Researcher: One lysine stands out at this site, a positive charge on a helix whose neighbours are mostly nonpolar. The target is the DUF1508 domain-containing protein, and the binder is a 90-residue minibinder.

Target sequence: MPGHYIIKQSNAAQPYHFVLRADNNHVILTSENYASKQGALKGIASCQINSPDDGRYQRKQSTAAQPYSFVLKAGNGEIIGRSENYTTEASRETGIASVKVNGPTSDIRDETT

Starting binder sequence: DKKNLDERVEFLDVIDVDEFLRAPRGARIFFFQLIAEDIDAMKDPKERRRAKRILRKKKKEFEKERAKNKGVSKEELDEIERFFDKLLSQ

Predicted starting complex, target first:
Amino acid sequence: MPGHYIIKQSNAAQPYHFVLRADNNHVILTSENYASKQGALKGIASCQINSPDDGRYQRKQSTAAQPYSFVLKAGNGEIIGRSENYTTEASRETGIASVKVNGPTSDIRDETT
Amino acid sequence: DKKNLDERVEFLDVIDVDEFLRAPRGARIFFFQLIAEDIDAMKDPKERRRAKRILRKKKKEFEKERAKNKGVSKEELDEIERFFDKLLSQ
């Protein structure tokens, strides 16, 4: 089953963002912050368009205890969203596969206000 | 952060047009609807004219890719052209 997007609102200066959830309720991608809900919705549309394309994923490694992660980028190089941190490359690749499967979903839920 | 409508309508320059044509139809329609809302919200006529100039350039780029016809149905291609025309008529 495909997952869903949730638009969220915080009390921060840029209060809107979205997450993508897999069908098991795990958050598999977290967006940048946006100043408006319209910006977050455009980010979701960009994620739907770009998530199937392996070429839009940048694999990352840090010095942290869970060093593996990835970002999903639009064609212009801007970051659409970021993964959680993983302990292994294999689990990062599973996360990428999950975003590819779930990203095209049209299920968008609005938790703002 | 700071992306404005002009930068949003430039997405076809930074997205491979061929890949955009192969995106899920619903995602394409949704993105066009969001751009239409942004154009309607522009109060400065200079910004609206600039946005439309960019859209005309993108429509021409789309028309070049349309001639290659890489498995996208004629109905879908006509639909995309109608969305460009709608945006330009606003």
């Amino acid at each position: 089953m495909p997952g869903h997007y949730i638009i969220k609102q915080s009390n921060a200066a840029q209060p809107y963002h979205f997450v993508l959830r897999a069908d098991n309720n795990h958050v598999i991608l977290t967006s940048e912050n946006y100043a408006s809900k319209q910006g977050a919705l455009k980010g979701i549309a960009s994620c739907q368009i770009n998530s199937p394309d392996d070429g839009r994923y940048q694999r990352k490694q840090s010095t942290a205890a869970q060093p593996y992660s990835f970002v999903l980028k639009a064609g212009n190089g801007e970051i659409i969203g970021r993964s959680e941190n993983y302990t292994t490359e294999a689990s990062r690749e599973t996360g990428i596969a999950s975003v590819k499967v779930n990203g095209p979903t049209s299920d968008i839920r609005d938790e703002t206000t | 952060d700071k992306k404005n409508l002009d930068e949003r309508v430039e997405f076809l320059d930074v997205i491979d047009v061929d890949e955009f044509l192969r995106a899920p139809r619903g995602a394409r329609i949704f993105f066009f609807q969001l751009i239409a809302e942004d154009i309607d919200a522009m109060k400065d006529p200079k910004e609206r004219r600039r946005a439309k100039r960019i859209l005309r350039k993108k429509k021409k780029e789309f028309e070049k890719e349309r001639a290659k016809n890489k498995g996208v149905s004629k109905e879908e291609l006509d639909e995309i052209e109608r969305f460009f025309d709608k945006l330009l008529s606003q």

The lysine is Lys42 of the target. Around it lie Leu41, Ala45 and Ile49 on helices and Ile108 on a strand, with Asp53 and Arg56 further along. What does the binder set against them?

Modeller: Its helix 3 places Phe30 against Leu41, Ala45 and Ile108, while Asp38 forms a salt bridge with Lys42. Helix 2 places Glu19 near Asp53 and Arg56. Nobody has measured binding here: the structures and the outcomes alike are computed by a structure prediction model. Each round is compared with the incumbent, the best design so far.

Researcher: Round 1 is A23L + E37N, one mutation in a loop and one on helix 3. How does it fare?

Modeller: It scores far below the incumbent, which stays. In the starting design, Ala23 rests against Ile49 and Glu37 hydrogen-bonds to Gln38. The model finds no reliable placement for the variant, so its new contacts can't be read. Leucine's extra bulk near Ile49 may be a problem, but the pair doesn't show which mutation matters.

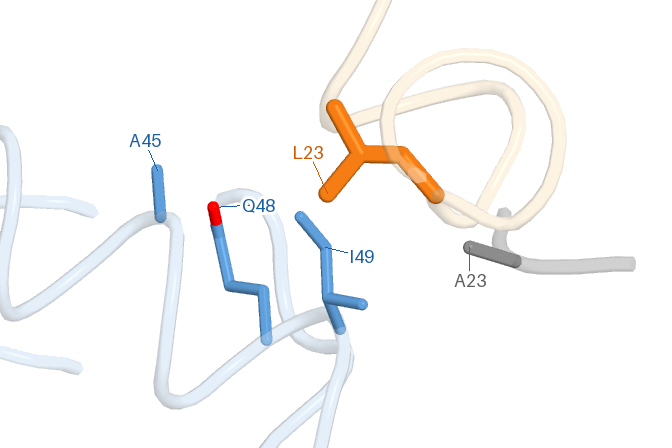
Close-up of A23L near target residues Ala45, Gln48 and Ile49, with the old side chain gray, the new one orange and the target's residues blue. Throughout, dashed lines are the polar contacts of just the one model drawn; the text counts only contacts that most of the models share.

Researcher: Round 2 is R8A, a single mutation on helix 1.

Modeller: The calculation favors it, a plain predicted gain, and R8A is carried forward. Arg8 only grazes Lys42, and Ala8 has no lasting contact with the target. The likely benefit is removing one positive charge from beside another. The backbone hydrogen bond from Leu34 to Gln38 also disappears, so the gain comes despite a lost contact.

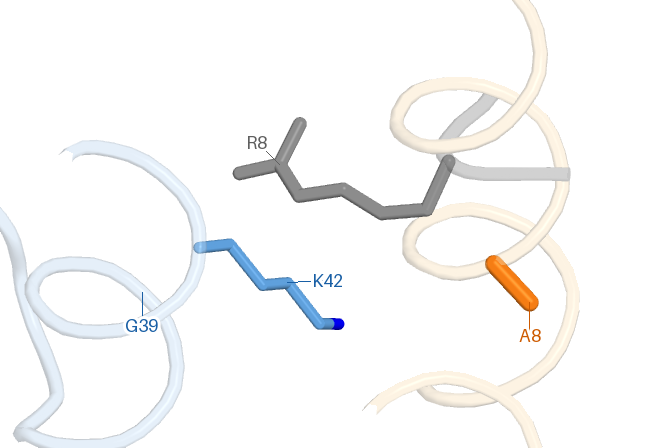
Close-up of R8A with target residues Gly39 and Lys42.

Researcher: Round 3 is E19L on helix 2, which swaps a charged side chain for a nonpolar one.

Modeller: This scores above the incumbent and replaces it. Glu19 has a salt bridge with Arg56, but it also lies against Asp53, which carries the same negative charge. Leu19 gives up the salt bridge and nestles against Asn50, Asp53 and Arg56. Relief from the repulsion at Asp53 probably outweighs the lost ion pair.

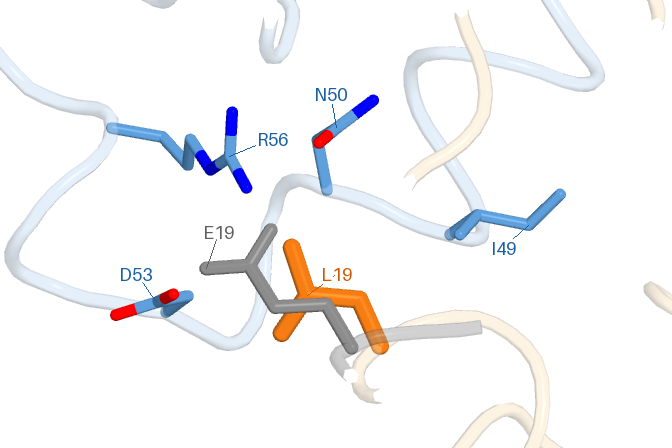
Close-up of E19L with target residues Ile49, Asn50, Asp53 and Arg56.

Researcher: Round 4 is E7Y + L19T, so position 19 changes again, this time to a small polar residue.

Modeller: It is much less likely to bind, by the model, and the incumbent stays. Tyr7 skims Lys42 just as Glu7 does. Thr19 gains hydrogen bonds to Asp53 and Arg56 and touches Ile49 and Asn50. Elsewhere, Phe30 and Leu34 both lose Leu41, and Phe11 loses Ala45. That lost nonpolar contact may explain the drop, though neither mutation can be blamed alone.

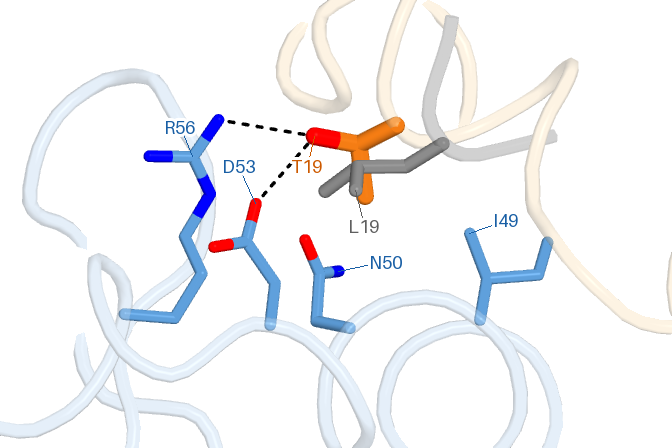
Close-up of L19T with target residues Ile49, Asn50, Asp53 and Arg56.

Researcher: Round 5 is F20K + L34F, on helices 2 and 3.

Modeller: A large predicted loss, and nothing is carried forward. In the incumbent, Phe20 sits against Ile49. Leu34 covers Leu41 and Lys42, and its backbone hydrogen-bonds to Gln38. The variant has no trustworthy placement, so what replaces those contacts is unknown. A charged lysine is a poor match for nonpolar Ile49, but the larger Phe34 could matter as much.

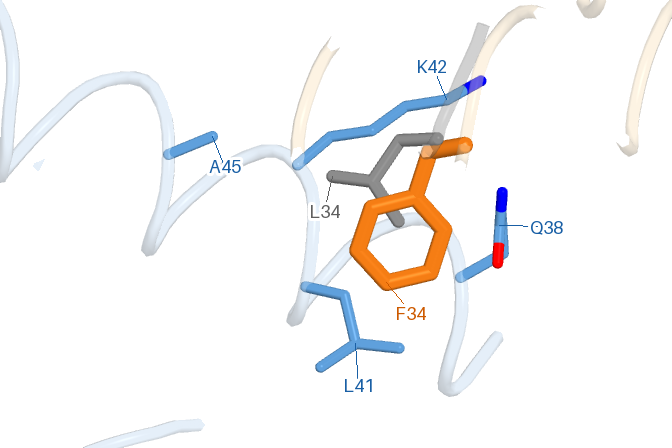
Close-up of L34F, laid onto the earlier design's pose, with target residues Gln38, Leu41, Lys42 and Ala45.

Researcher: Round 6 is F20T + F31M. Two phenylalanines are replaced at once.

Modeller: The pair is predicted to strengthen binding, and both mutations join the incumbent. Phe20 and Phe31 both lean on Ile49. Met31 still does, while Thr20 just brushes it, and Phe11 loses Ala45. On contacts alone this looks like a step down, so they don't explain the gain, and the two mutations can't be separated.

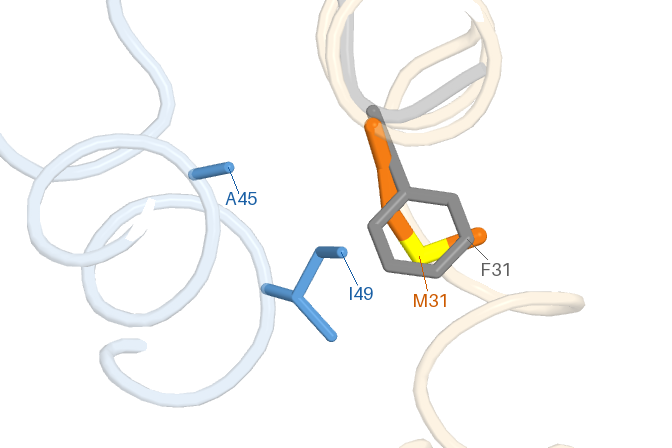
Close-up of F31M with target residues Ala45 and Ile49.

Researcher: Round 7 is E10S on helix 1, a charged residue traded for a small polar one.

Modeller: It scores level with the incumbent, which stays. Glu10 hydrogen-bonds to Asn76 but lies near Glu78, another negative charge. Ser10 hydrogen-bonds to Glu78 instead. Losing one hydrogen bond and gaining another, with less repulsion, may roughly balance out.

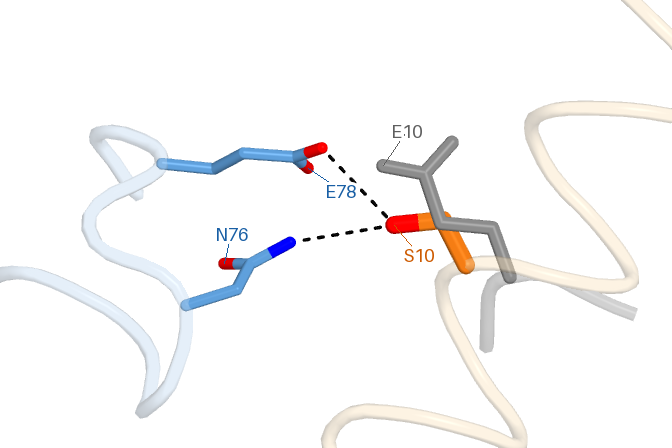
Close-up of E10S with target residues Asn76 and Glu78.

Researcher: Round 8 is T20F + F30L. One position regains its phenylalanine and another gives one up.

Modeller: The calculation strongly disfavors it, and the incumbent stays. Phe20 again reaches Ile49, but Leu30 keeps only Ala45, where Phe30 also covers Leu41, Ile44 and Ile108. The whole pose shifts, and the hydrogen bonds from Leu34 and Asp38 to Gln38 are lost. Leucine is probably too small to fill the space Phe30 occupies, although T20F may contribute.

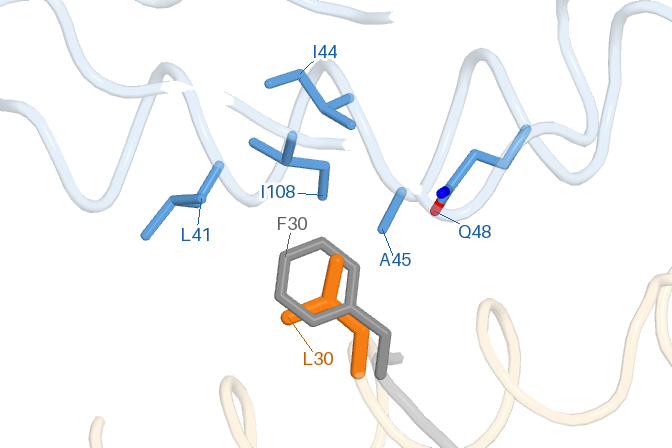
Close-up of F30L with target residues Leu41, Ile44, Ala45, Gln48 and Ile108.

Researcher: Round 9 is E10K + L19N. Position 10 now turns positive, and position 19 turns polar.

Modeller: There is no real predicted change, and neither mutation is kept. Lys10 forms a salt bridge with Glu78, as opposite charges should. Asn19 hydrogen-bonds to Asn50 and Asp53 and also touches Ile49. Against that, Asp16 comes close to Asp53, and Leu34's backbone loses Gln38. Those costs may cancel the new polar contacts.

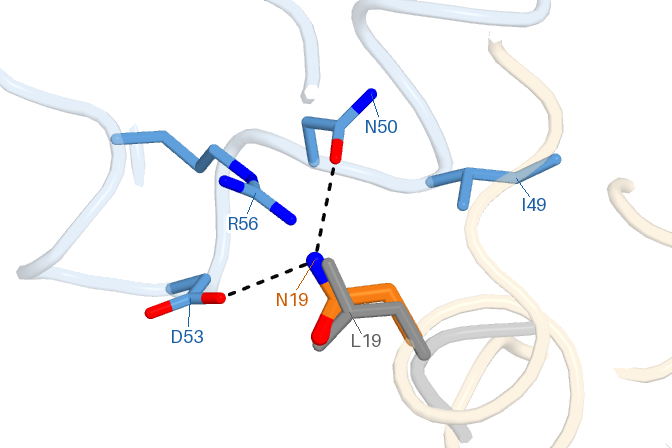
Close-up of L19N with target residues Ile49, Asn50, Asp53 and Arg56.

Researcher: Round 10 is D13Q, further along helix 1.

Modeller: It scores about the same as the incumbent, which stays. Neither Asp13 nor Gln13 holds a lasting contact with the target in this comparison. A side chain that doesn't engage the target has little to gain or lose there, which fits the flat result.

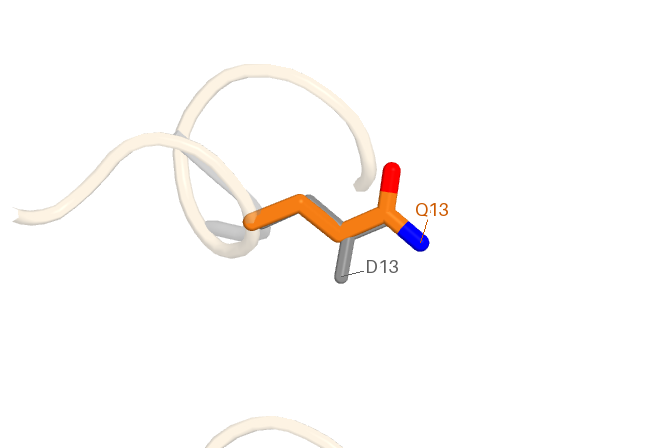
Close-up of D13Q, where no target residue is close enough to be drawn.

Researcher: Round 11 is E37R on helix 3, a full reversal of charge.

Modeller: It scores below the incumbent, a plain predicted loss, and is dropped. Glu37 only skims Gln38 here, whereas Arg37 lies against Gln38 and hydrogen-bonds to it. More contact comes with a lower score, so the contacts don't explain this one.

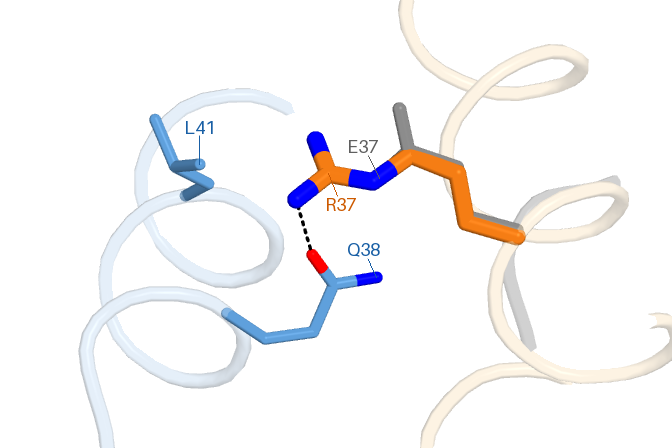
Close-up of E37R with target residues Gln38 and Leu41.

Researcher: Round 12 is P24G + D38E. One mutation is in the loop, and the other lengthens an acidic side chain on helix 3.

Modeller: Binding is predicted to weaken by a large margin, so the incumbent stays. Pro24 touches Pro104, and Gly24 has no lasting contact. Asp38 has both a hydrogen bond to Gln38 and a salt bridge with Lys42, but Glu38 keeps only the salt bridge. Leu34's backbone bond to Gln38 goes too. The longer acid may fit less well beside Gln38, but the pair leaves the cause open.

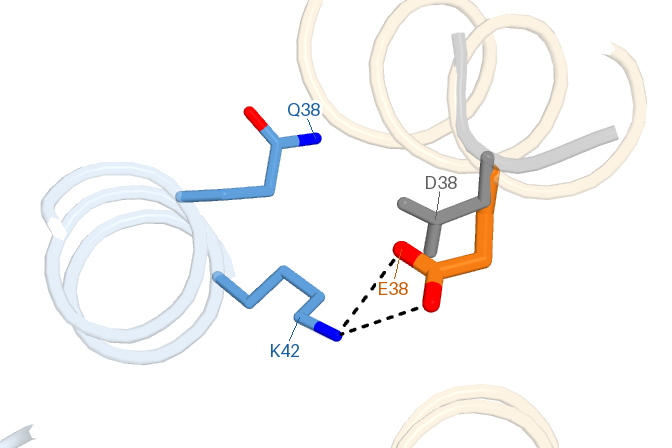
Close-up of D38E with target residues Gln38 and Lys42.

Researcher: Round 13 is V14G + L55I. Position 14 is on helix 1, and position 55 is on helix 4.

Modeller: This one is more likely to bind, by the model, and both mutations are carried forward. Val14 sits against Gly75 and Asn76, while Gly14 makes a backbone-to-backbone hydrogen bond with Gly75. Position 55 has no lasting target contact before or after. Glu7 now rests against Tyr34 and Ala35, with hydrogen bonds to Ala35's backbone and to Ser36. Pro24 loses Pro104. Glycine's lack of a side chain may let the backbones meet, but L55I could still contribute indirectly.

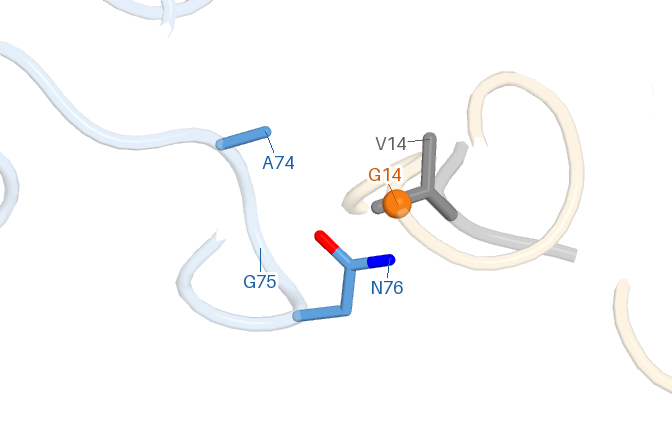
Close-up of V14G with target residues Ala74, Gly75 and Asn76.

Researcher: Round 14 is E10S + T20L. The serine returns at position 10, now with a leucine at position 20.

Modeller: The score hardly moves, and the incumbent stays. The backbone at position 10 hydrogen-bonds to Asn76 either way, and Ser10 adds a hydrogen bond to Glu78. Leu20 only brushes Ile49, as Thr20 does. Glu7 leaves Ala35 and Ser36 for a salt bridge with Lys42. One set of polar contacts seems to replace another at little net cost.

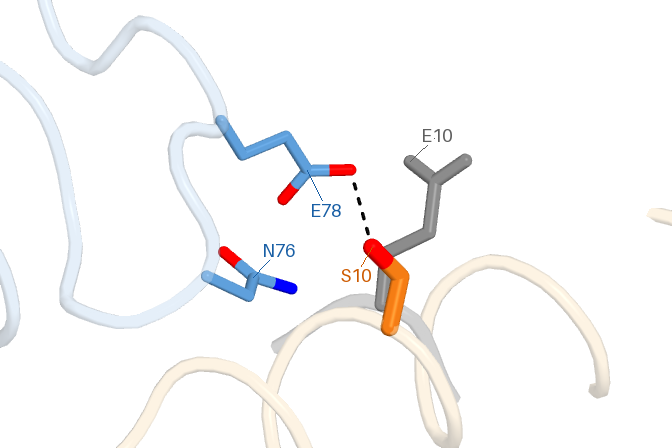
Close-up of E10S, tested alongside T20L, with target residues Asn76 and Glu78.

Researcher: Round 15 is E7M + A23I, which puts a nonpolar residue at position 7 and a bulkier one at position 23.

Modeller: It scores far below the incumbent and is set aside. Glu7's contacts with Tyr34, Ala35 and Ser36 are gone, and Met7 lies against Gly39 instead. Ile23 still touches Ile49, as Ala23 does. The hydrogen bonds from Asp13 to Asn76, from Gly14 to Gly75 and from Leu34 to Gln38 are also lost. Methionine can't replace glutamate's charged, hydrogen-bonding group, but the extra bulk at position 23 may be involved too.

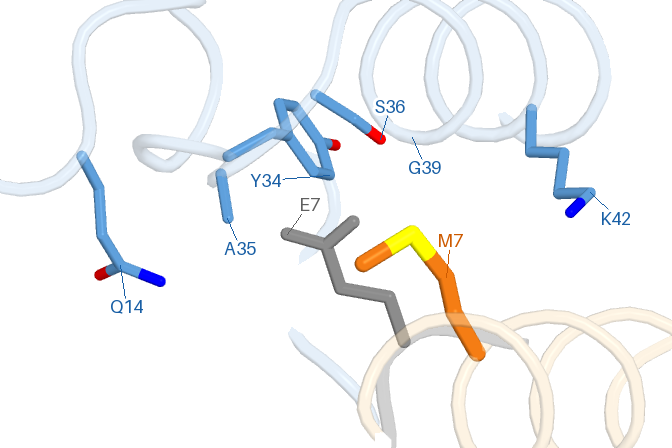
Close-up of E7M with target residues Gln14, Tyr34, Ala35, Ser36, Gly39 and Lys42.

Researcher: Round 16 is L19I + M31I, two swaps between nonpolar residues.

Modeller: A large predicted loss again, and the incumbent stays. Ile19 gives up Asn50 and picks up Ile49, keeping Asp53 and Arg56. Ile31 holds Ile49 and adds Ala45. Glu7 loses Ala35 and Ser36, but it also does so in round 14, where the score holds. The contacts don't account for a drop this large.

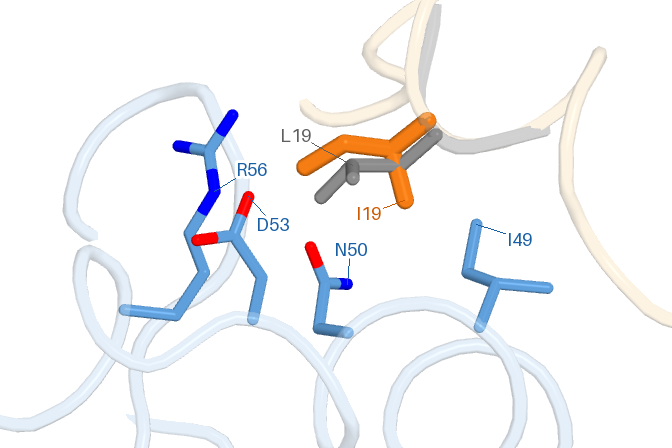
Close-up of L19I with target residues Ile49, Asn50, Asp53 and Arg56.

Researcher: Round 17 is F11D alone, an acid in place of an aromatic on helix 1.

Modeller: The calculation strongly disfavors it, and Phe11 stays. Phe11 lies against Lys42. Asp11 forms a salt bridge with that lysine but comes close to Glu78, and Glu7 loses Ala35 and Ser36. The new ion pair probably doesn't repay the lost aromatic surface and the repulsion from Glu78.

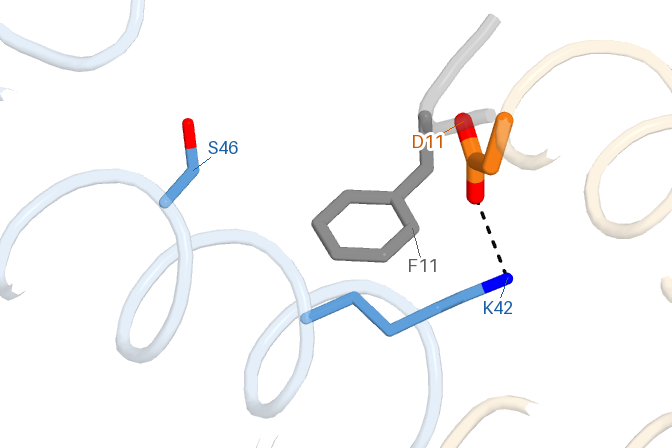
Close-up of F11D with target residues Lys42 and Ser46.

Researcher: Round 18 is G26A, at the start of helix 3.

Modeller: It scores on a par with the incumbent and isn't adopted. Gly26 has no lasting target contact, and Ala26 only grazes Ser106. One added methyl group at the edge of the interface has little to work with.

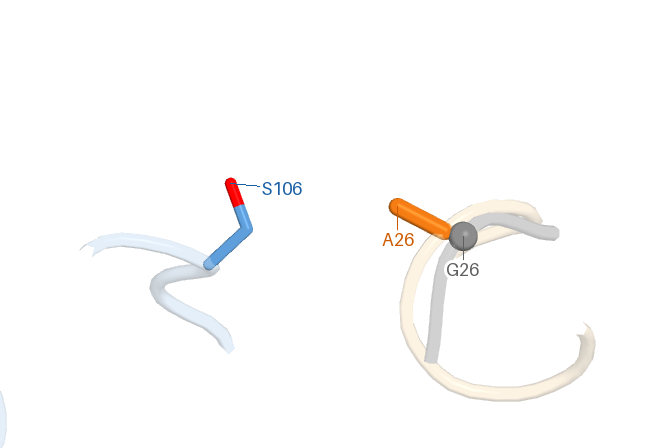
Close-up of G26A with target residue Ser106.

Researcher: Round 19 is E7D + F30Q, a shorter acid on helix 1 and a polar side chain on helix 3.

Modeller: It scores far below the incumbent, which stands. Asp7 loses Tyr34, Ala35 and Ser36 and merely skims Lys42. Gln30 has only marginal contact with Leu41, Ala45 and Ile108, where Phe30 sits firmly. Polar glutamine is a poor match for that nonpolar patch, though the shorter acid may share the blame.

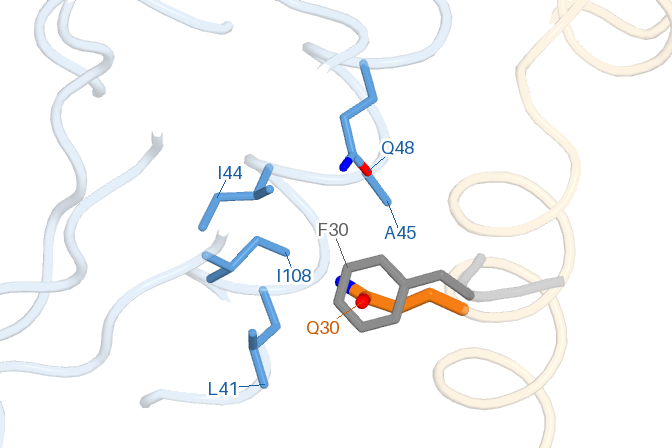
Close-up of F30Q with target residues Leu41, Ile44, Ala45, Gln48 and Ile108.

Researcher: Which design is the overall best, and how does it compare with the start?

Modeller: The best is the design from round 13, which carries R8A, E19L, F20T, F31M, V14G and L55I. It scores far above the starting design, and its interface is predicted with confidence.

Final binder sequence: DKKNLDEAVEFLDGIDVDLTLRAPRGARIFMFQLIAEDIDAMKDPKERRRAKRIIRKKKKEFEKERAKNKGVSKEELDEIERFFDKLLSQ

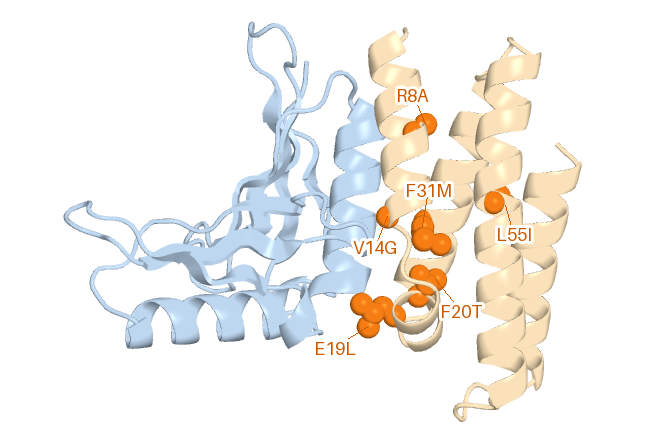
The whole final complex, with the target pale blue, the binder pale orange and the side chains that differ from the start shown as orange spheres.

Researcher: So what does this target want from a binder?

Modeller: First, the predictions favor a large aromatic against Leu41, Ala45 and Ile108. Phe30 fills that role, and both rounds that replace it, with leucine or glutamine, fall far below, though each includes a second mutation. Phe11 against Lys42 has firmer support, because F11D fails alone.

Near Asp53, they favor leucine over glutamate at position 19, a gain isolated in round 3. Asparagine holds level in a pair, while threonine and isoleucine appear only in pairs that lose. Against Ile49, the predictions favor small Ala23, since leucine and isoleucine there both appear in losing pairs, and Met31, which arrives in a winning pair.

Around Lys42 and Gln38, keep Asp38 and Leu34, though their replacements are tested only in pairs. Keep Glu37 as well, since arginine loses there on its own. Avoid a positive charge at position 8, where alanine beats arginine. Glu7 suits Ala35 and Ser36, and tyrosine, methionine and aspartate all appear there in losing pairs. Gly14 suits Gly75, with the small doubt that L55I comes along with it.

Positions 10, 13 and 26 look tolerant, so changes there are predicted to matter little. The broad lesson is to match nonpolar surface with well-fitting nonpolar side chains, to keep like charges apart, and not to expect a new salt bridge or hydrogen bond to make up for lost packing.